The surface this nanobody covers on its target, a MarR-family DNA-binding transcriptional regulator from Alphaproteobacteria, is a patch of short strands flanked by loops and the edges of helices. The loops carry acidic side chains and a proline, while the strands offer mostly uncharged groups and some accessible backbone.

The target sequence: MTEATTAPPVPLEDQLCFSIYSAEIAIQRAYKPLLDDLGLTYPQYLVLNVLWREDAQTVGGIAQQLALESSTLTPLLKRMEAAGLLHRTRNPENERQVIIALTPDGDSLRFRTGCLNEKLLLASGETPGHLAELNRLVRQLRLKRSASAFRGRYSATRRRSPGTSARSPSR

The starting nanobody: QVQLQESGGGLVQPGGSLRLSCAASGTTRPLALMGWYRQAPGKERELVASIYRNGRTKYAESVEGRFTISRDNVKNTLYLQMNSLKPEDTAMYYCRDIITDSWGQGTQVTVSS

This is the structural model for those sequences.
Amino acid sequence: MTEATTAPPVPLEDQLCFSIYSAEIAIQRAYKPLLDDLGLTYPQYLVLNVLWREDAQTVGGIAQQLALESSTLTPLLKRMEAAGLLHRTRNPENERQVIIALTPDGDSLRFRTGCLNEKLLLASGETPGHLAELNRLVRQLRLKRSASAFRGRYSATRRRSPGTSARSPSR
Amino acid sequence: QVQLQESGGGLVQPGGSLRLSCAASGTTRPLALMGWYRQAPGKERELVASIYRNGRTKYAESVEGRFTISRDNVKNTLYLQMNSLKPEDTAMYYCRDIITDSWGQGTQVTVSS
């Protein structure tokens, strides 16, 4: 096995994973001057998007939606609270959880960010339809189907206790 | 600042019903998470039910099936429908904006035995 695959590596420009990685970096760079004018970092903008859709969520719920660890989110949320964008409140039903909800200032920022998509479109040179198609294709790469493929290959050699995967989804 | 005012408490016989109301003022948008709490004499204040802006609810085990929390986002009003009341439901009932920790003054509910 150590020598079986002597084929040369796929060139970087043909590696889908690198293409997605570099596109994400370019998109964040395009957003940065606009977010700087609003006093936001890109991760903070993502948190706001989560809460604009549905307010008053746990830190764990936000982390799951953003594919982040709660420990990564906590210092970012504390800075957003200090900036007056959100409240952090202990969950009365579970003292180990913190609920995140928007202040009026944090809620109103949604109306100042409407231009971000327009500016990304202009900077990209793409049509809205092409960007929508790219998004659809990238979303098809979500782990729903890939997790099944990985799980089949991986689980053949690992007997991870499935009962504790009774870790219920956070509600 | 958000101000909360409860009403609808009173005296009722066991098995009876009451509907509590809580009017919220001092805000232009529906509150994200509200709750009803109660405090019986000599006891700690406890959460009875909570409701999110989107209508999702949670109940204390002792009242589930008997109490219903609801809200009217247009009137910015929170409700607690209390059915099948028992003497142990006797308490001062409080409305709370859980996010900002704002409390109403309370309304007494007394269930005579």
């Amino acid at each position: 096995m150590t020598e079986a695959t002597t084929a040369p590596p796929v060139p970087l420009e043909d590696q889908l994973c690198f293409s997605i990685y570099s596109a994400e970096i370019a998109i964040q760079r395009a957003y940065k001057p606009l977010l700087d004018d609003l006093g936001l970092t890109y991760p903070q903008y993502l948190v706001l998007n989560v809460l604009w859709r549905e307010d008053a969520q746990t830190v764990g719920g936000i982390a799951q939606q953003l594919a982040l660890e709660s420990s990564t989110l906590t210092p970012l949320l504390k800075r957003m609270e200090a900036a007056g964008l959100l409240h952090r409140t202990r969950n009365p039903e579970n003292e180990r959880q913190v609920i995140i909800a928007l202040t009026p200032d944090g809620d109103s920022l949604r109306f100042r960010t409407g231009c971000l998509n327009e500016k990304l479109l202009l900077a990209s040179g793409e049509t809205p339809g092409h960007l929508a198609e790219l998004n659809r294709l990238v979303r098809q790469l979500r782990l729903k189907r890939s997790a099944s493929a990985f799980r089949g290959r991986y689980s053949a050699t690992r007997r991870r206790s499935p009962g504790t995967s009774a870790r219920s989804p956070s509600r | 600042q958000v101000q909360l005012q409860e009403s609808g408490g009173g005296l009722v016989q066991p098995g009876g019903s009451l509907r509590l109301s809580c009017a919220a003022s001092g805000t232009t948008r529906p509150l994200a998470l509200m709750g009803w709490y109660r405090q019986a004499p000599g006891k700690e204040r406890e959460l009875v039910a909570s409701i999110y802006r989107n209508g999702r609810t949670k109940y204390a085990e002792s009242v589930e099936g008997r109490f219903t929390i609801s809200r009217d986002n247009v009137k910015n009003t929170l409700y607690l429908q209390m059915n099948s009341l028992k003497p142990e439901d006797t308490a001062m009932y409080y409305c709370r904006d859980i996010i900002t920790d704002s409390w109403g003054q309370g309304t007494q509910v007394t269930v005579s035995s």

All the structures and binding outcomes here are computed, and none has been measured. Numbering runs sequentially along each chain, with no antibody scheme. Each trial makes a pair of substitutions in the reference, the best design so far, which at first is the starting nanobody.

Does Y52->K + N54->R improve binding to the target? No, the prediction is a regression. In CDR2, Y52 packs against target A56, and N54 hydrogen-bonds to target E54. The lysine keeps that packing, bonds to the A56 backbone and forms a salt bridge with E54, while the arginine bonds to the backbone of target W52. Binder R29 also picks up target P104. These favorable-looking contacts do not explain the decline.

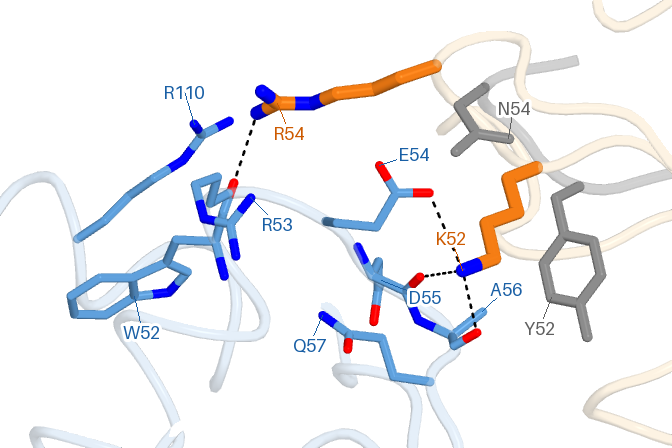
Y52->K + N54->R near target W52, E54 and A56, with old side chains in gray, new ones in orange and target residues in blue. Throughout, dashed lines are the polar contacts of just the one model drawn; a bond that most other predictions lack is treated as absent in the text.

Does R56->Y + K58->F sacrifice binding strength? Yes, predicted strength drops sharply. In the reference's CDR2, R56 has no steady contact and K58 lies against target E93. The variant has no reliable pose to inspect, but trading positive charges for aromatic rings may suit this acidic surface poorly.

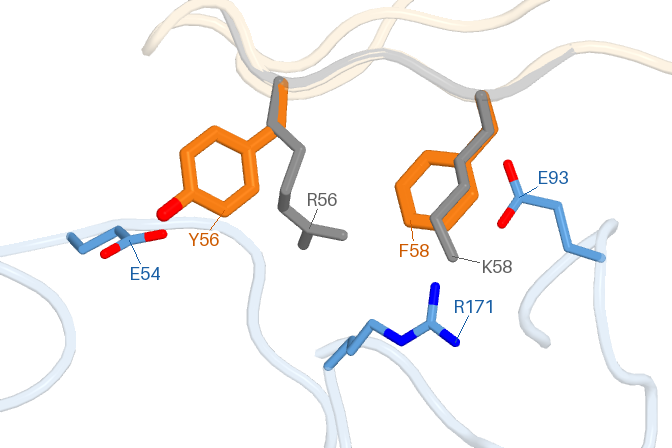
R56->Y + K58->F laid onto the reference pose, with target E54, E93 and R171.

Does binding rise after S50->Y + K58->H? No, it is predicted to fall steeply. Both CDR2 residues originally meet target E93, the serine through a hydrogen bond, and the variant cannot be placed with confidence. Tyrosine keeps a hydroxyl but holds it much farther out, so it may not fit where serine does.

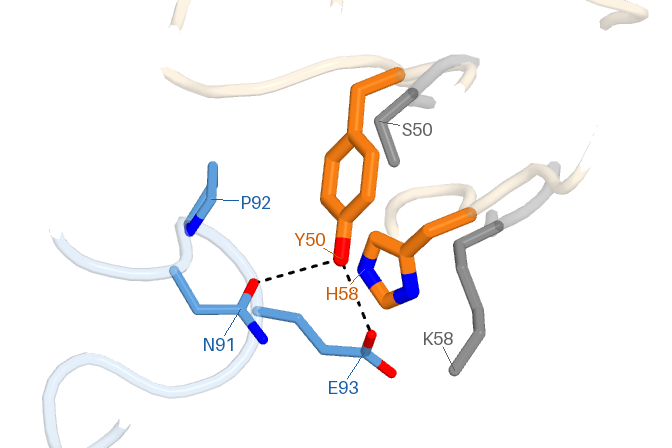
S50->Y + K58->H beside target N91, P92 and E93.

Is T57->A + I98->F an improvement? No, it is a large predicted regression, with no dependable pose. T57 in CDR2 has no lasting target contact, whereas I98 in CDR3 rests on target P92. A phenyl ring could be too bulky there, though losing the threonine might also unsettle CDR2.

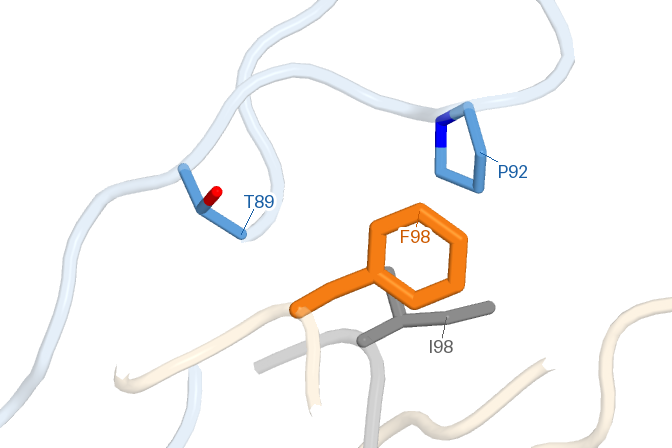
I98->F with target T89 and P92.

Does Y52->D + I98->R cost binding strength? Yes, a great deal in the model, which finds no convincing pose. The binder's Y52 and I98 pack on target A56 and P92, respectively. Both become charged, and the aspartate would probably sit uncomfortably near target E54 and D55.

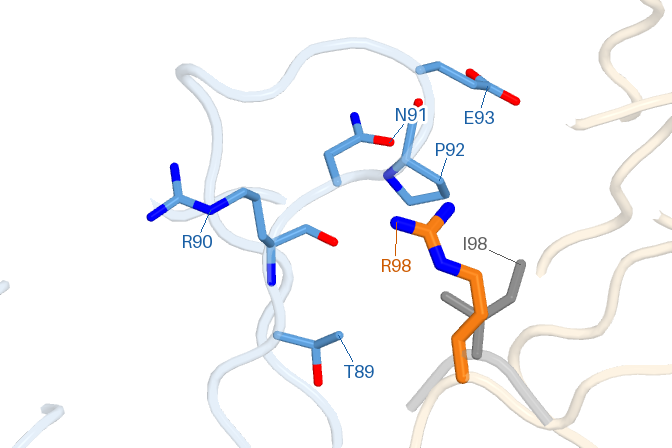
I98->R laid onto the reference pose, with target residues T89 through E93.

Does binding increase with S50->R + R53->K? No, computed binding falls far, and the pose becomes uncertain. In the reference, S50 bonds to target E93, and binder R53 in CDR2 forms a salt bridge with target D55. Both replacements complement those acids in charge, so size or geometry is the likelier problem.

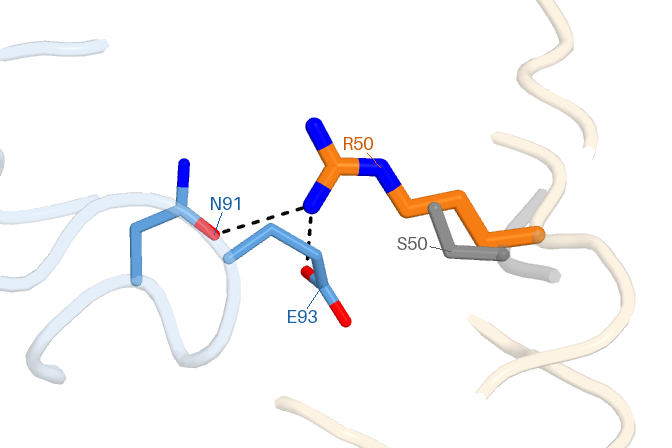
S50->R next to target N91 and E93.

Does the Y52->F + R53->S variant bind better? No, it is predicted to bind worse. Phenylalanine preserves the packing on target A56 and adds target I99, but the short serine gives up the salt bridge to target D55 and finds no steady partner. That lost charge pair is a plausible cause, although the tyrosine hydroxyl disappears too.

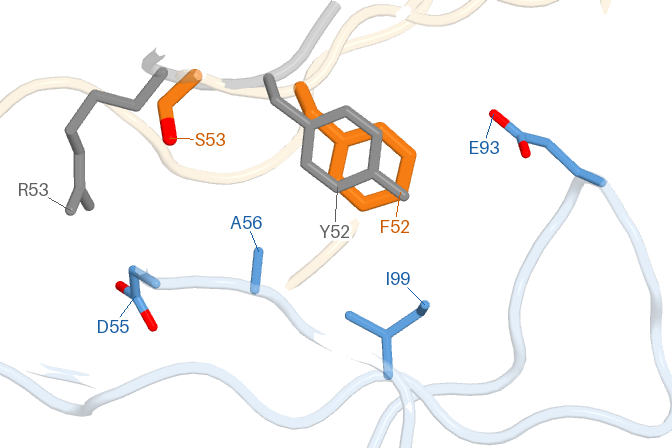
Y52->F + R53->S among target D55, A56, E93 and I99.

Does L33->F + N54->R give up binding strength? No, predicted strength improves, and this variant becomes the reference. L33 in CDR1 only grazes target I99, whereas F33 packs on target P92 and E93, and a flat ring is a natural partner for proline. R54 replaces the asparagine's hydrogen bond to target E54 with packing and a salt bridge, and bonds to the backbone of target R53. N54->R also appears in the unsuccessful first trial, which hints at the phenylalanine's value without isolating it.

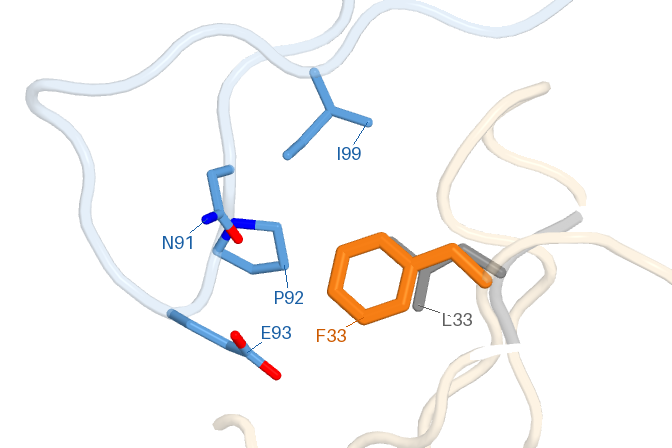
L33->F with target N91, P92, E93 and I99.

Does binding rise after L31->P + K58->H? Yes, it rises in the prediction, and both substitutions join the reference. Position 31 in CDR1 has no steady target contact before or after. H58 still packs on target E93 but lacks the bond to its backbone that K58 makes in the preceding design, and binder R54 loses its salt bridge. The contacts do not account for the gain; proline may stiffen CDR1 helpfully. Tolerance of histidine here casts more suspicion on S50->Y in the earlier pairing.

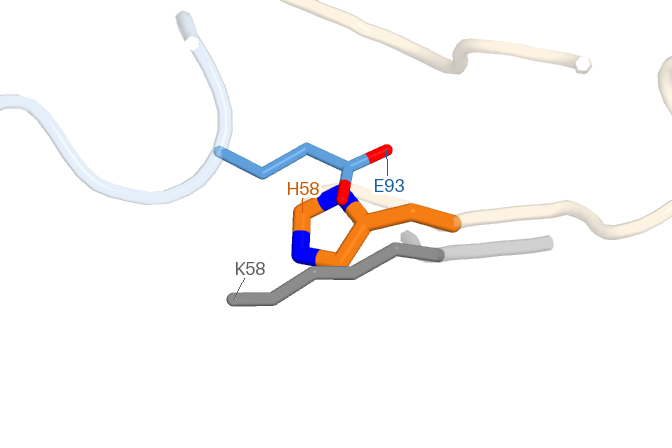
K58->H beside target E93.

Does R29->T + F33->R represent an improvement? No, the model shows a severe regression and no trustworthy pose. In the reference, R29 in CDR1 forms a salt bridge with target D55, bonds to the backbone of target L102 and packs on target D107. Threonine is probably too short to span these, while the other substitution removes the ring lying on target P92.

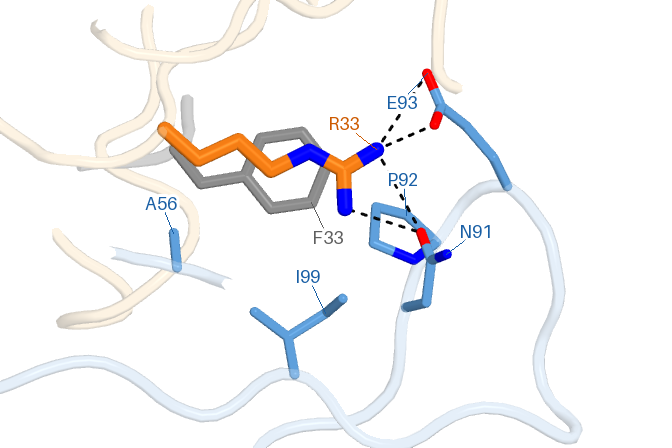
F33->R with target A56, N91, P92, E93 and I99.

Does R29->Q + Y52->K sacrifice binding strength? No, predicted strength is roughly preserved, and the reference stays. Glutamine trades the arginine's contacts for a hydrogen bond to target D107. K52 bonds to the backbone of target A56 in place of the tyrosine's packing, and binder F33 gains contact with target I99. Neither R29 nor Y52 appears indispensable, at least with these polar replacements together.

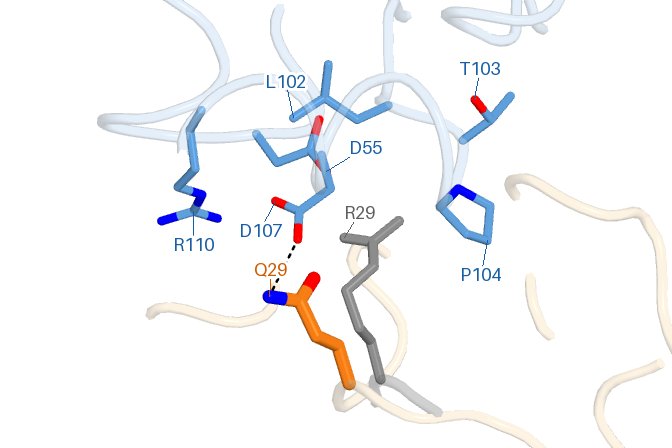
R29->Q near target D55, L102 and D107.

Does binding go up with S50->I + I99->F? No, it is expected to drop heavily, and no clear pose emerges. Isoleucine cannot reproduce the serine's hydrogen bond to target E93. The binder's I99, in CDR3, packs on target H87 and A101 while its backbone bonds to target T89, and a larger ring might disturb that fit against the strands.

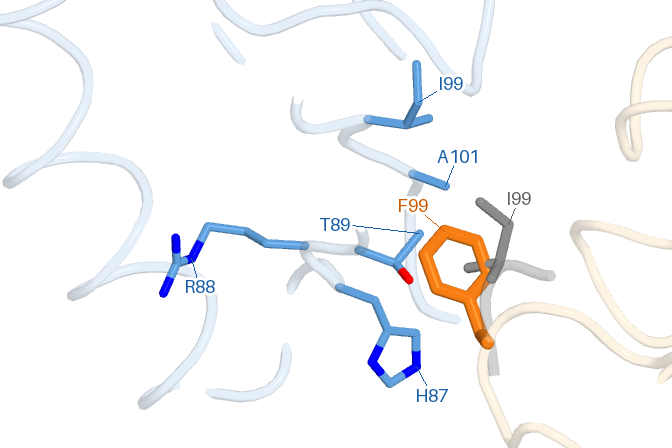
I99->F facing target H87, T89, I99 and A101.

Is R29->I + A32->N a better binder? No, it is modelled as much worse. In CDR1, A32 merely brushes target D55, A56 and A101, while N32 packs on D55 and A56 and hydrogen-bonds to D55. However, I29 retains only a glancing touch on target D107, and binder R53 loses its salt bridge as well. D55 is left without either arginine partner, which the asparagine apparently cannot offset.

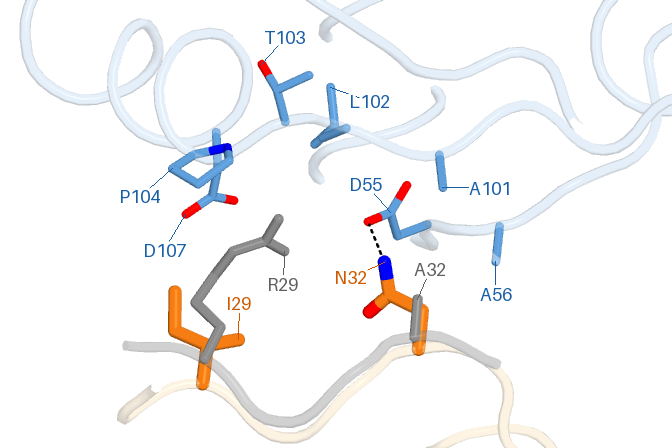
R29->I + A32->N near target D55, A56, L102 and D107.

Does R29->L + F33->T weaken binding? Yes, greatly, according to a prediction that settles on no firm pose. Leucine cannot make the arginine's polar bonds to target D55 and L102, and threonine offers far less surface to target P92 and E93 than phenylalanine. Either loss could be responsible.

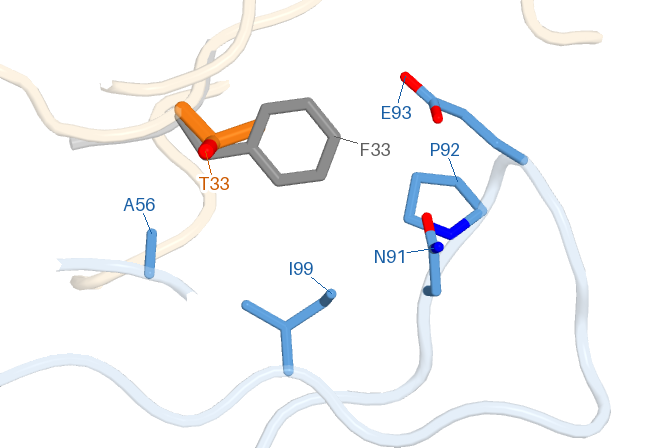
F33->T laid onto the reference pose, with target A56, P92, E93 and I99.

Does binding rise after H58->N + I99->S? No, predicted binding falls a long way. N58 still packs on target E93, and S99 keeps the backbone bond to target T89, but the isoleucine's packing on target H87 and A101 is gone. Binder T100 moves into contact with H87, and binder R29 loses its salt bridge. The result suggests that position 99 needs its hydrophobic side chain as well as its backbone.

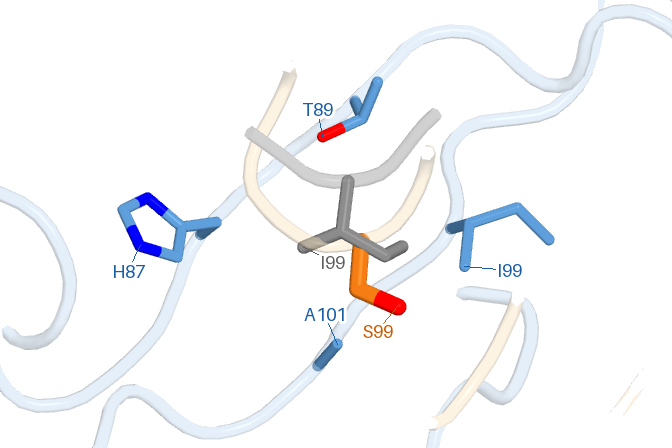
I99->S with target H87, T89, I99 and A101.

The best design overall comes from the ninth trial and carries L31->P + L33->F + N54->R + K58->H. It is predicted to bind better than the start, with moderate confidence in the modelled interface.

Its sequence: QVQLQESGGGLVQPGGSLRLSCAASGTTRPPAFMGWYRQAPGKERELVASIYRRGRTHYAESVEGRFTISRDNVKNTLYLQMNSLKPEDTAMYYCRDIITDSWGQGTQVTVSS

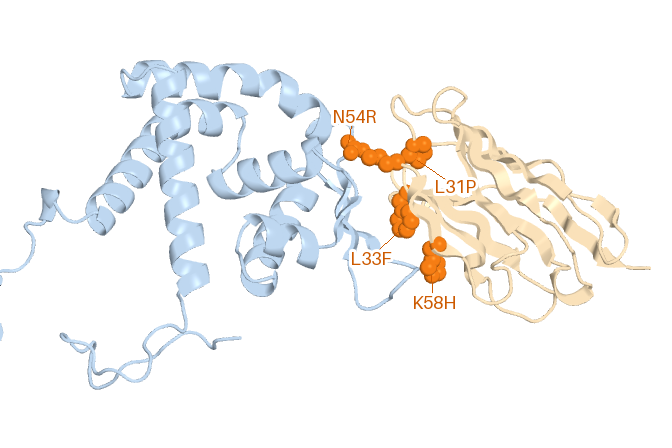
The final complex, with the target in pale blue, the binder in pale orange and side chains that differ from the start as orange spheres.

Because the substitutions come in pairs, preferences at single positions remain inferences. The predictions favor hydrophobic packing on the target's strands and proline-bearing loop: binder I99 against H87 and A101, with its backbone bonded to T89, and binder F33, I98 and framework L47 around P92. Near target E93, they favor a small hydrogen-bonding serine at binder position 50 and accept histidine at 58.

On the other acidic loop, the predictions favor binder R29 and R53 paired with target D55, although glutamine can serve at 29 alongside K52. The best design also has Y52 on target A56, R54 reaching the backbone of target R53, and proline at 31. The choices to avoid, all from pairs predicted to do much worse, are larger residues at 50, short or hydrophobic ones at 29, an acid at 52, arginine or threonine at 33, and the tested departures from isoleucine at 98 and 99.